Side-chain replacements in a nanobody directed at a HigA-family antidote protein

The target is a bacterial addiction module antidote protein of the HigA family.

Target sequence: MIPENRLPTSPGEILLEEFLKPLGITQTMLATHLSIPVRRVNDIVKGKRAVSLETAQLLAGAFRTTPQFWMNAQTAHDLATHRIEVEVEPLVKVA

Starting nanobody (VHH), numbered sequentially along the chain: QVQLQESGGGLVQPGGSLRLSCAASGRTSGTIGSSWFRQAPGKEREFVAVAIGPRSTTFYADSVQGRFTVSRDDAKNTVYLQMNSLKPEDTAVYYCAILIPRSPYSWSVYWGQGTQVTVSA

Predicted structure:
Amino acid sequence: MIPENRLPTSPGEILLEEFLKPLGITQTMLATHLSIPVRRVNDIVKGKRAVSLETAQLLAGAFRTTPQFWMNAQTAHDLATHRIEVEVEPLVKVA
Amino acid sequence: QVQLQESGGGLVQPGGSLRLSCAASGRTSGTIGSSWFRQAPGKEREFVAVAIGPRSTTFYADSVQGRFTVSRDDAKNTVYLQMNSLKPEDTAVYYCAILIPRSPYSWSVYWGQGTQVTVSA
Repeated sequence: MIPENRLPTSPGEILLEEFLKPLGITQTMLATHLSIPVRRVNDIVKGKRAVSLETAQLLAGAFRTTPQFWMNAQTAHDLATHRIEVEVEPLVKVA
Repeated sequence: QVQLQESGGGLVQPGGSLRLSCAASGRTSGTIGSSWFRQAPGKEREFVAVAIGPRSTTFYADSVQGRFTVSRDDAKNTVYLQMNSLKPEDTAVYYCAILIPRSPYSWSVYWGQGTQVTVSA
């Protein structure tokens, strides 16, 4: 699931490209449906705001996904974009 | 495989009404949303209306707000577009689209073939 040399699709990009655009839903329509500020939706779409547990549950309700779908997408994106610079040796050797 | 068939188009006078239907066949369980789009000759396809989620929250393009109503009959796997107070600018081919999950990590959009609506001045 997680590419190491290509950025995984952010949850905001998934939301925009796979859900909003195919159905013709604007960010304002979604924000109204979820009863959240449109700026929160826009910031998520632009990648300026992470999908929180609350937002993942709202999106899951709206789009009949699991909340886990959105959280997994957020986690995969975060792991690809915020890699630590330190390499850590295993505590035990693996044969 | 999912197939969509629109029906209910035709020729109508300005001020008249039409009801479009979009019947879905195949594996349609879990449909997330159902949308109507339209395309007039020489123009880009444009959004008309959508029904989202199990409670069918609806949204409309500004140009049709108050005149068109989208609804769903889940037992018949059919989405409807009731078009009232029709105007010549509503003349277009009308398409339905549905979004369906295929797995926890993928989903598909399916489109109908379109039905012509003509509002003669």

All structures and outcomes described here are computed predictions, not measurements.

The first step makes the replacement I32V in the binder's CDR1, where I32 lies against target F19 and F63. It is predicted to improve binding, and the variant becomes the running best. V32 keeps only F63. In CDR3, binder Y105 gains target F69, and W107 leaves target I14 and E18 for T65, so the benefit may reflect a shift in the loops more than the valine's own contacts.

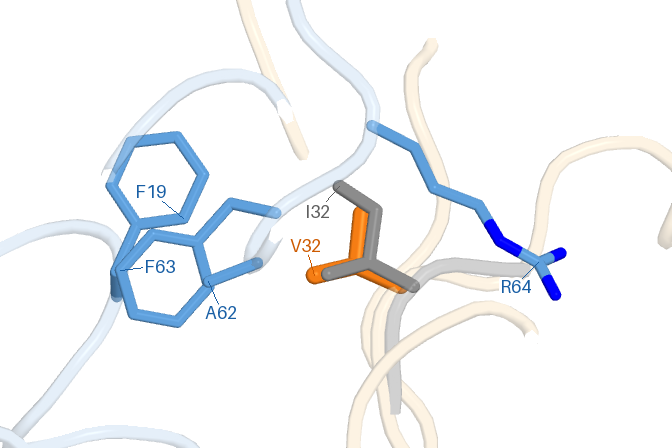
I32V is shown near target F19, A62, F63 and R64, with the old side chain gray, the new one orange and target residues blue. In every panel, a dashed line is a polar contact in that particular model; the text counts only contacts that most of the models share.

The second step, G33R+V109E, alters a CDR1 glycine that grazes target L23 and a CDR3 valine resting on target P22. The pair is predicted to impair binding severely and is discarded. No reliable bound arrangement emerges. Placing charges beside nonpolar residues is a plausible cause, but the two effects cannot be separated.

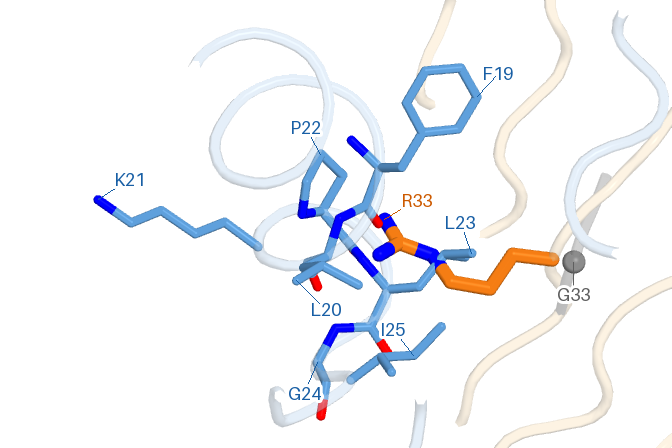
G33R is overlaid on the earlier design's pose, beside target residues F19 through I25.

Next, P101R+W107Q changes two CDR3 residues: P101 has no lasting target contact, while W107 meets target F19, T65 and F69. The combination is predicted to stabilize the complex and is carried forward. R101 now covers T65 and F69, as binder Y105 loses its F69 contact. Q107 lies against target E18 and F19 and forms a hydrogen bond to E18, as suits an amide facing a carboxylate. The two new residues appear to share the tryptophan's former surface, and neither can be credited alone.

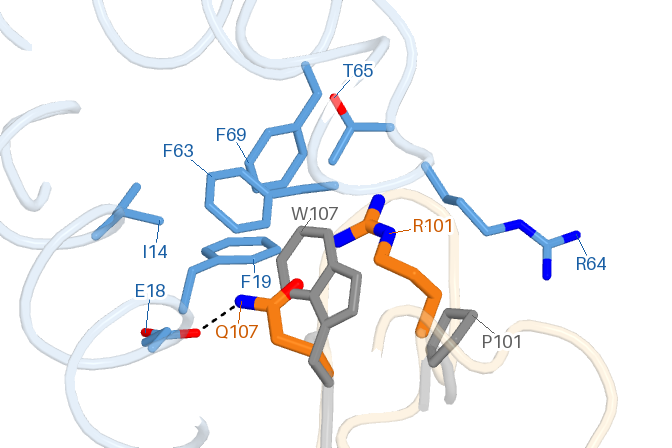
P101R+W107Q is shown with target E18, F19, T65 and F69.

In T57N+V109T, the original residues touch target H33, from CDR2, and target P22, respectively. The step is predicted to be neutral, and the running best is unchanged. N57 adds a hydrogen bond to H33, and T109, similar to valine in shape, stays on P22. The new bond may do little more than replace one to water, or a small cost at position 109 may offset it.

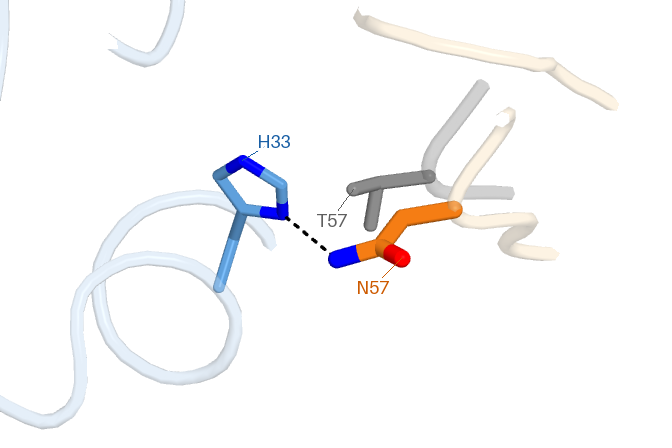
T57N is shown beside target H33.

V32I+R101L restores isoleucine where valine meets target F63 and removes the arginine lying across target T65 and F69. This variant is predicted to be strongly deleterious and is not kept. I32 reaches target F19, F63 and R64, but L101 retains only T65, and binder Q107 loses its hydrogen bond to E18. A poorer fit of CDR3 probably outweighs the extra contacts in CDR1.

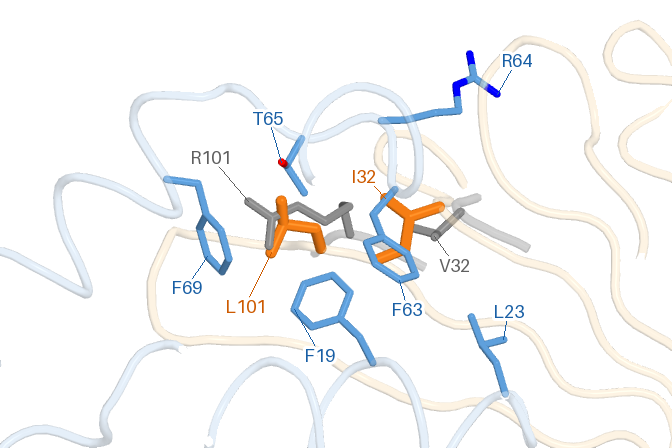
V32I+R101L is shown with target F19, F63, R64, T65 and F69.

The single replacement S35K affects a CDR1 serine that sits against target L23 and forms a hydrogen bond to its backbone. Lysine is predicted to destabilize the complex greatly, so serine stays. The variant cannot be placed on the target with confidence. A site that holds a short hydroxyl close to the backbone probably has no room for a long, charged chain.

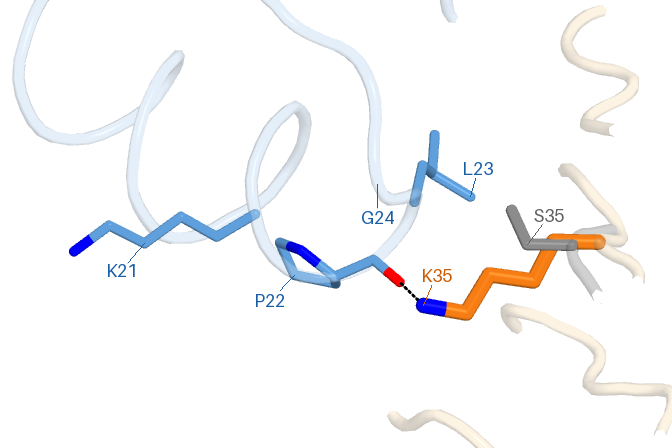
S35K is shown next to target K21, P22, L23 and G24.

V32G+F59V removes the side chain touching target F63 and shortens a CDR2 residue that spans target M29 and H33. Together the replacements are predicted to impair binding sharply, and both are dropped. With no dependable model of the complex, the cause is uncertain, although losing nonpolar surface at two sites could account for it.

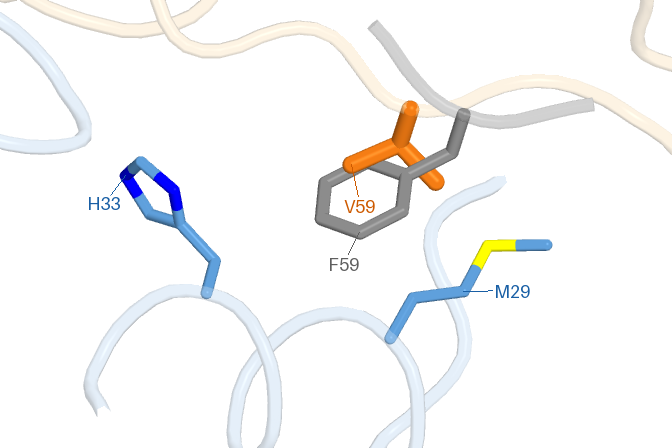
F59V is shown with target M29 and H33.

F59I+R101Y exchanges the same phenylalanine for isoleucine and puts tyrosine in place of the arginine on target T65 and F69. The step is predicted to be highly deleterious, leaving the running best as it is. Again the binding geometry is unresolved. A branched chain may substitute poorly for the flat ring at 59, or a rigid ring may not fit where the flexible arginine lies.

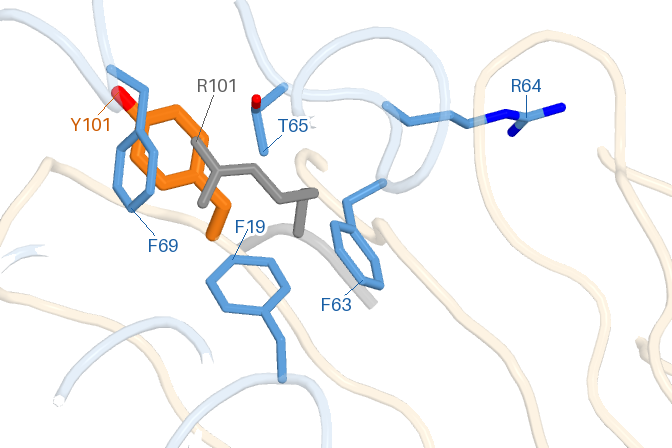
R101Y is shown among target F19, F63, R64, T65 and F69.

F59Q+Y105R puts an amide in place of the ring on target M29 and H33 and changes a CDR3 tyrosine that only brushes target F69. It is predicted to destabilize the complex markedly and is set aside. Q59 stays against M29 and forms a hydrogen bond to its backbone but loses H33, while R105 has no persistent partner. The new bond may not repay the loss of aromatic packing, though R105 could also contribute.

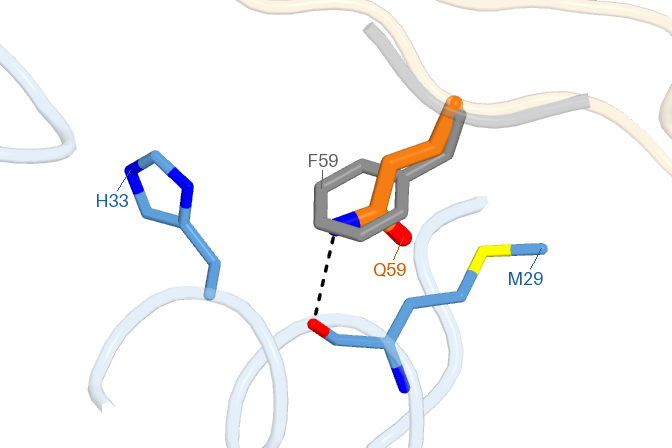
F59Q is shown beside target M29 and H33.

The following step, V32I+S34V, enlarges two CDR1 residues, one in contact with target F63 and the other at the fringe of target L23. Its effect is predicted to be neutral, and it is not adopted. I32 regains target F19, and V34 remains as peripheral as the serine. The contacts do not explain why isoleucine is tolerated here, and the earlier advantage of valine may depend on the surrounding sequence.

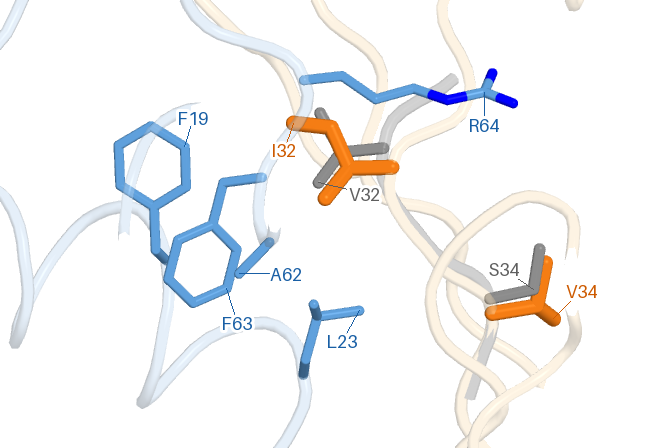
V32I+S34V is shown with target F19, L23 and F63.

G33A+G53P replaces glycines in CDR1 and CDR2 that make only glancing contact with target L23 and R64, respectively. The pair is predicted to impair binding greatly, and both glycines are retained. No trustworthy complex is obtained. Glycine permits tight spacing and backbone angles that other residues disfavor, so either position could matter for loop shape despite its sparse contacts.

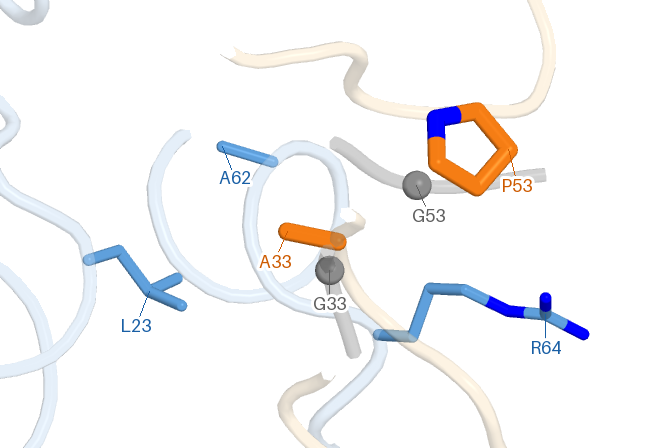
G33A+G53P is shown near target L23, A62 and R64.

P54I+Q107W changes a CDR2 proline at the edge of target R64, along with the glutamine that bonds to target E18 and touches F19. The variant is predicted to be deleterious and is not carried forward. I54 settles against R64, and binder T57 gains a hydrogen bond to target H33. W107 returns to target F19, T65 and F69, but the E18 bond disappears and binder R101 loses T65. This suggests that tryptophan competes with the arginine for a surface that glutamine leaves free.

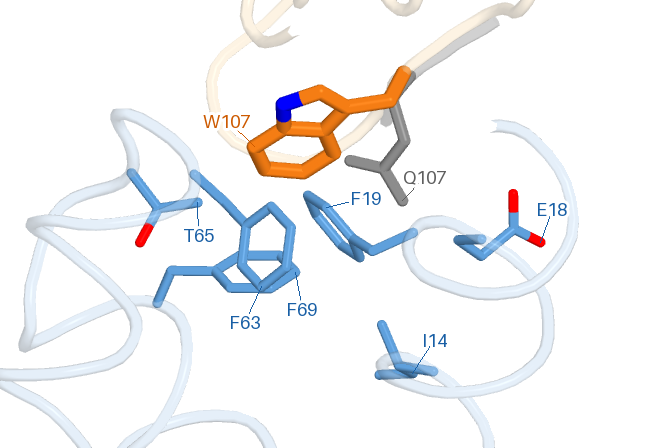
Q107W is shown with target E18, F19, T65 and F69.

V109G strips away the CDR3 side chain resting on target P22. On its own, this replacement is predicted to destabilize the complex severely, so valine remains. G109 makes no sustained contact with the target. The likely cost is the loss of packing against the proline ring, which threonine preserves in the earlier neutral pair, and a looser backbone may add to it.

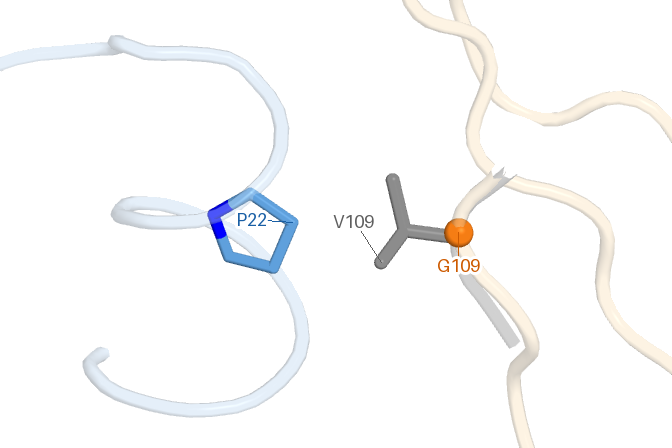
V109G is shown opposite target P22.

I52F+T57S alters two CDR2 residues, with I52 contacting target I25 and T57 contacting target H33. The step is predicted to be beneficial and gives the new running best. F52 keeps I25 and extends to target L30, H33 and F63. S57 touches H33 and forms a hydrogen bond to it, while binder F59 gives up that histidine. The larger ring plausibly fills a mostly nonpolar hollow, although this step does not distinguish its share from the serine's.

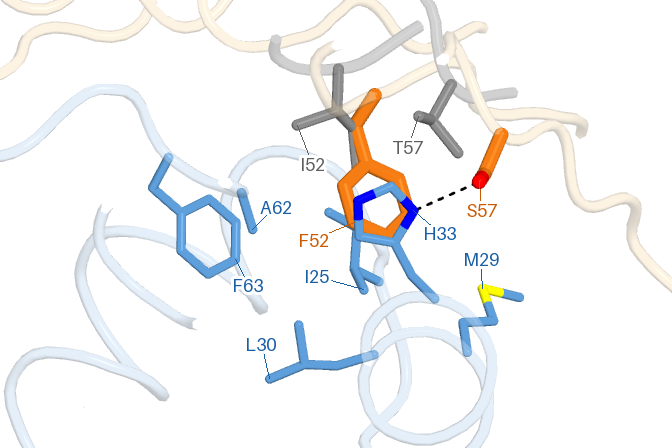
I52F+T57S is shown with target I25, M29, L30, H33 and F63.

G33M+I98Y adds bulk at a CDR1 and a CDR3 position, each only marginally in contact with target L23. It is predicted to impair binding heavily and is rejected. The variant has no convincing placement on the target. All three variants that alter binder G33 fare this way, which suggests little room for a side chain there, but each also carries a second replacement.

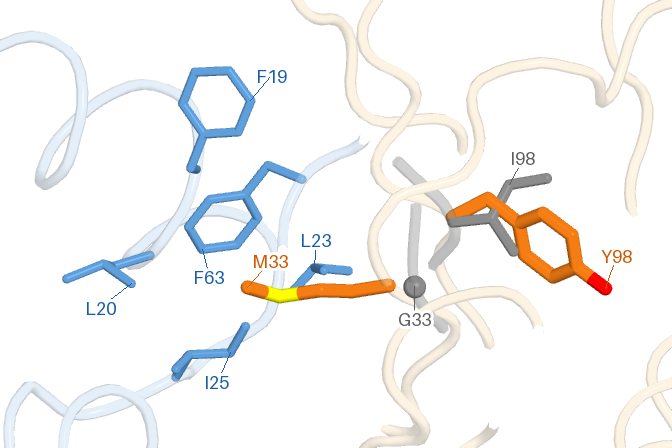
G33M+I98Y is overlaid on the earlier design's pose, near target F19, L20, L23, I25 and F63.

S35A+V109A removes the hydroxyl bonded to the backbone of target L23 and trims the valine on target P22. These replacements are predicted to be strongly deleterious, and the running best stands. A35 still touches L23 without the hydrogen bond, and A109 scarcely reaches P22. Binder V50 and F59 gain target L23 and H33, respectively, while F52 loses target L30 and R101 loses a contact with target R64. A weaker hold on P22 and L23 is the probable cause, in line with the single replacements at both positions.

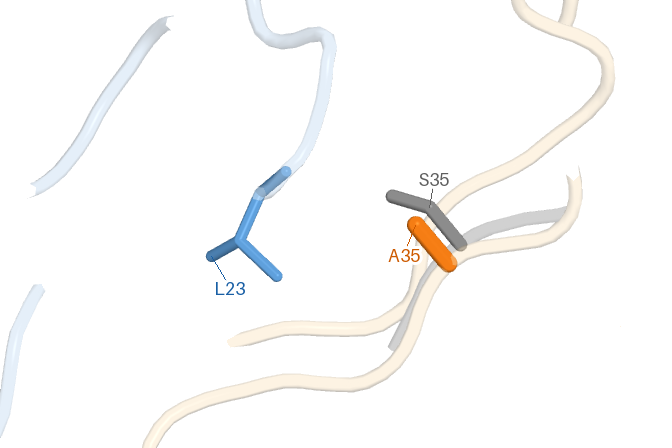
S35A is shown beside target L23.

F52S puts a small polar residue in place of the ring that meets target I25, L30, H33 and F63. The replacement is predicted to destabilize the complex greatly and is not kept. S52 only skims target L23, I25 and A62. Binder P54 gains target R64 as R101 loses it, and F59 shifts from target T32 to H33. Because only one residue changes, the result supports a need for nonpolar bulk at position 52.

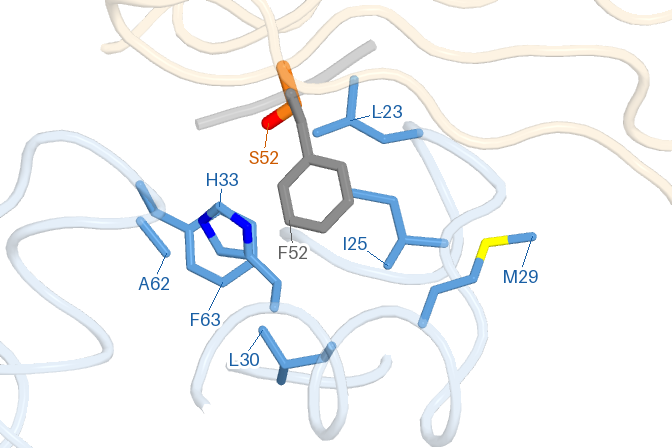
F52S is shown with target L23, I25, L30, H33, A62 and F63.

The best design overall carries I32V+I52F+T57S+P101R+W107Q. It is predicted to improve binding greatly over the starting nanobody, and its interface is modelled with confidence.

Final sequence: QVQLQESGGGLVQPGGSLRLSCAASGRTSGTVGSSWFRQAPGKEREFVAVAFGPRSSTFYADSVQGRFTVSRDDAKNTVYLQMNSLKPEDTAVYYCAILIRRSPYSQSVYWGQGTQVTVSA

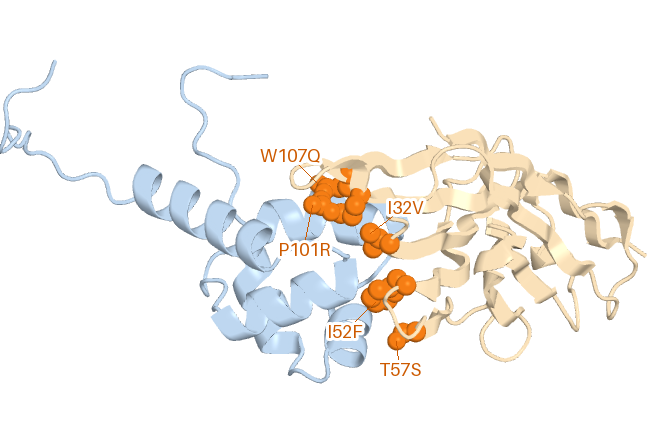
The whole final complex is shown with the target pale blue, the binder pale orange and the side chains that differ from the start as orange spheres.

The predictions favor a largely nonpolar interface with a few well-placed hydrogen bonds. In CDR2, they favor a large aromatic residue at 52 against target I25, L30, H33 and F63, and a small polar residue at 57 beside H33. Phenylalanine is preferred at 59, over target M29 and T32, although its alternatives appear only in pairs. Target P22 and L23 are best met by a valine-sized side chain at 109 and a backbone-bonding serine at 35. In CDR3, the favored pairing is arginine at 101, along target R64 and T65, with glutamine at 107, bonded to target E18. Valine at 32 suits target F63, with isoleucine tolerated in one combination.

Several untested binder positions complete the modelled interface. Framework F37 and F47 cover target L23, G24 and M29, V50 meets target I25, L99 meets target F19 and L23, and T31 makes a backbone hydrogen bond to target R64.

The predictions argue against serine at 52, lysine at 35 and removal of the side chain at 109. Less directly, they disfavor replacing G33, giving up the ring at 59, exchanging R101 for leucine or tyrosine, and placing tryptophan at 107 alongside R101. An added contact or hydrogen bond does not by itself ensure better predicted binding, particularly when existing ones are lost.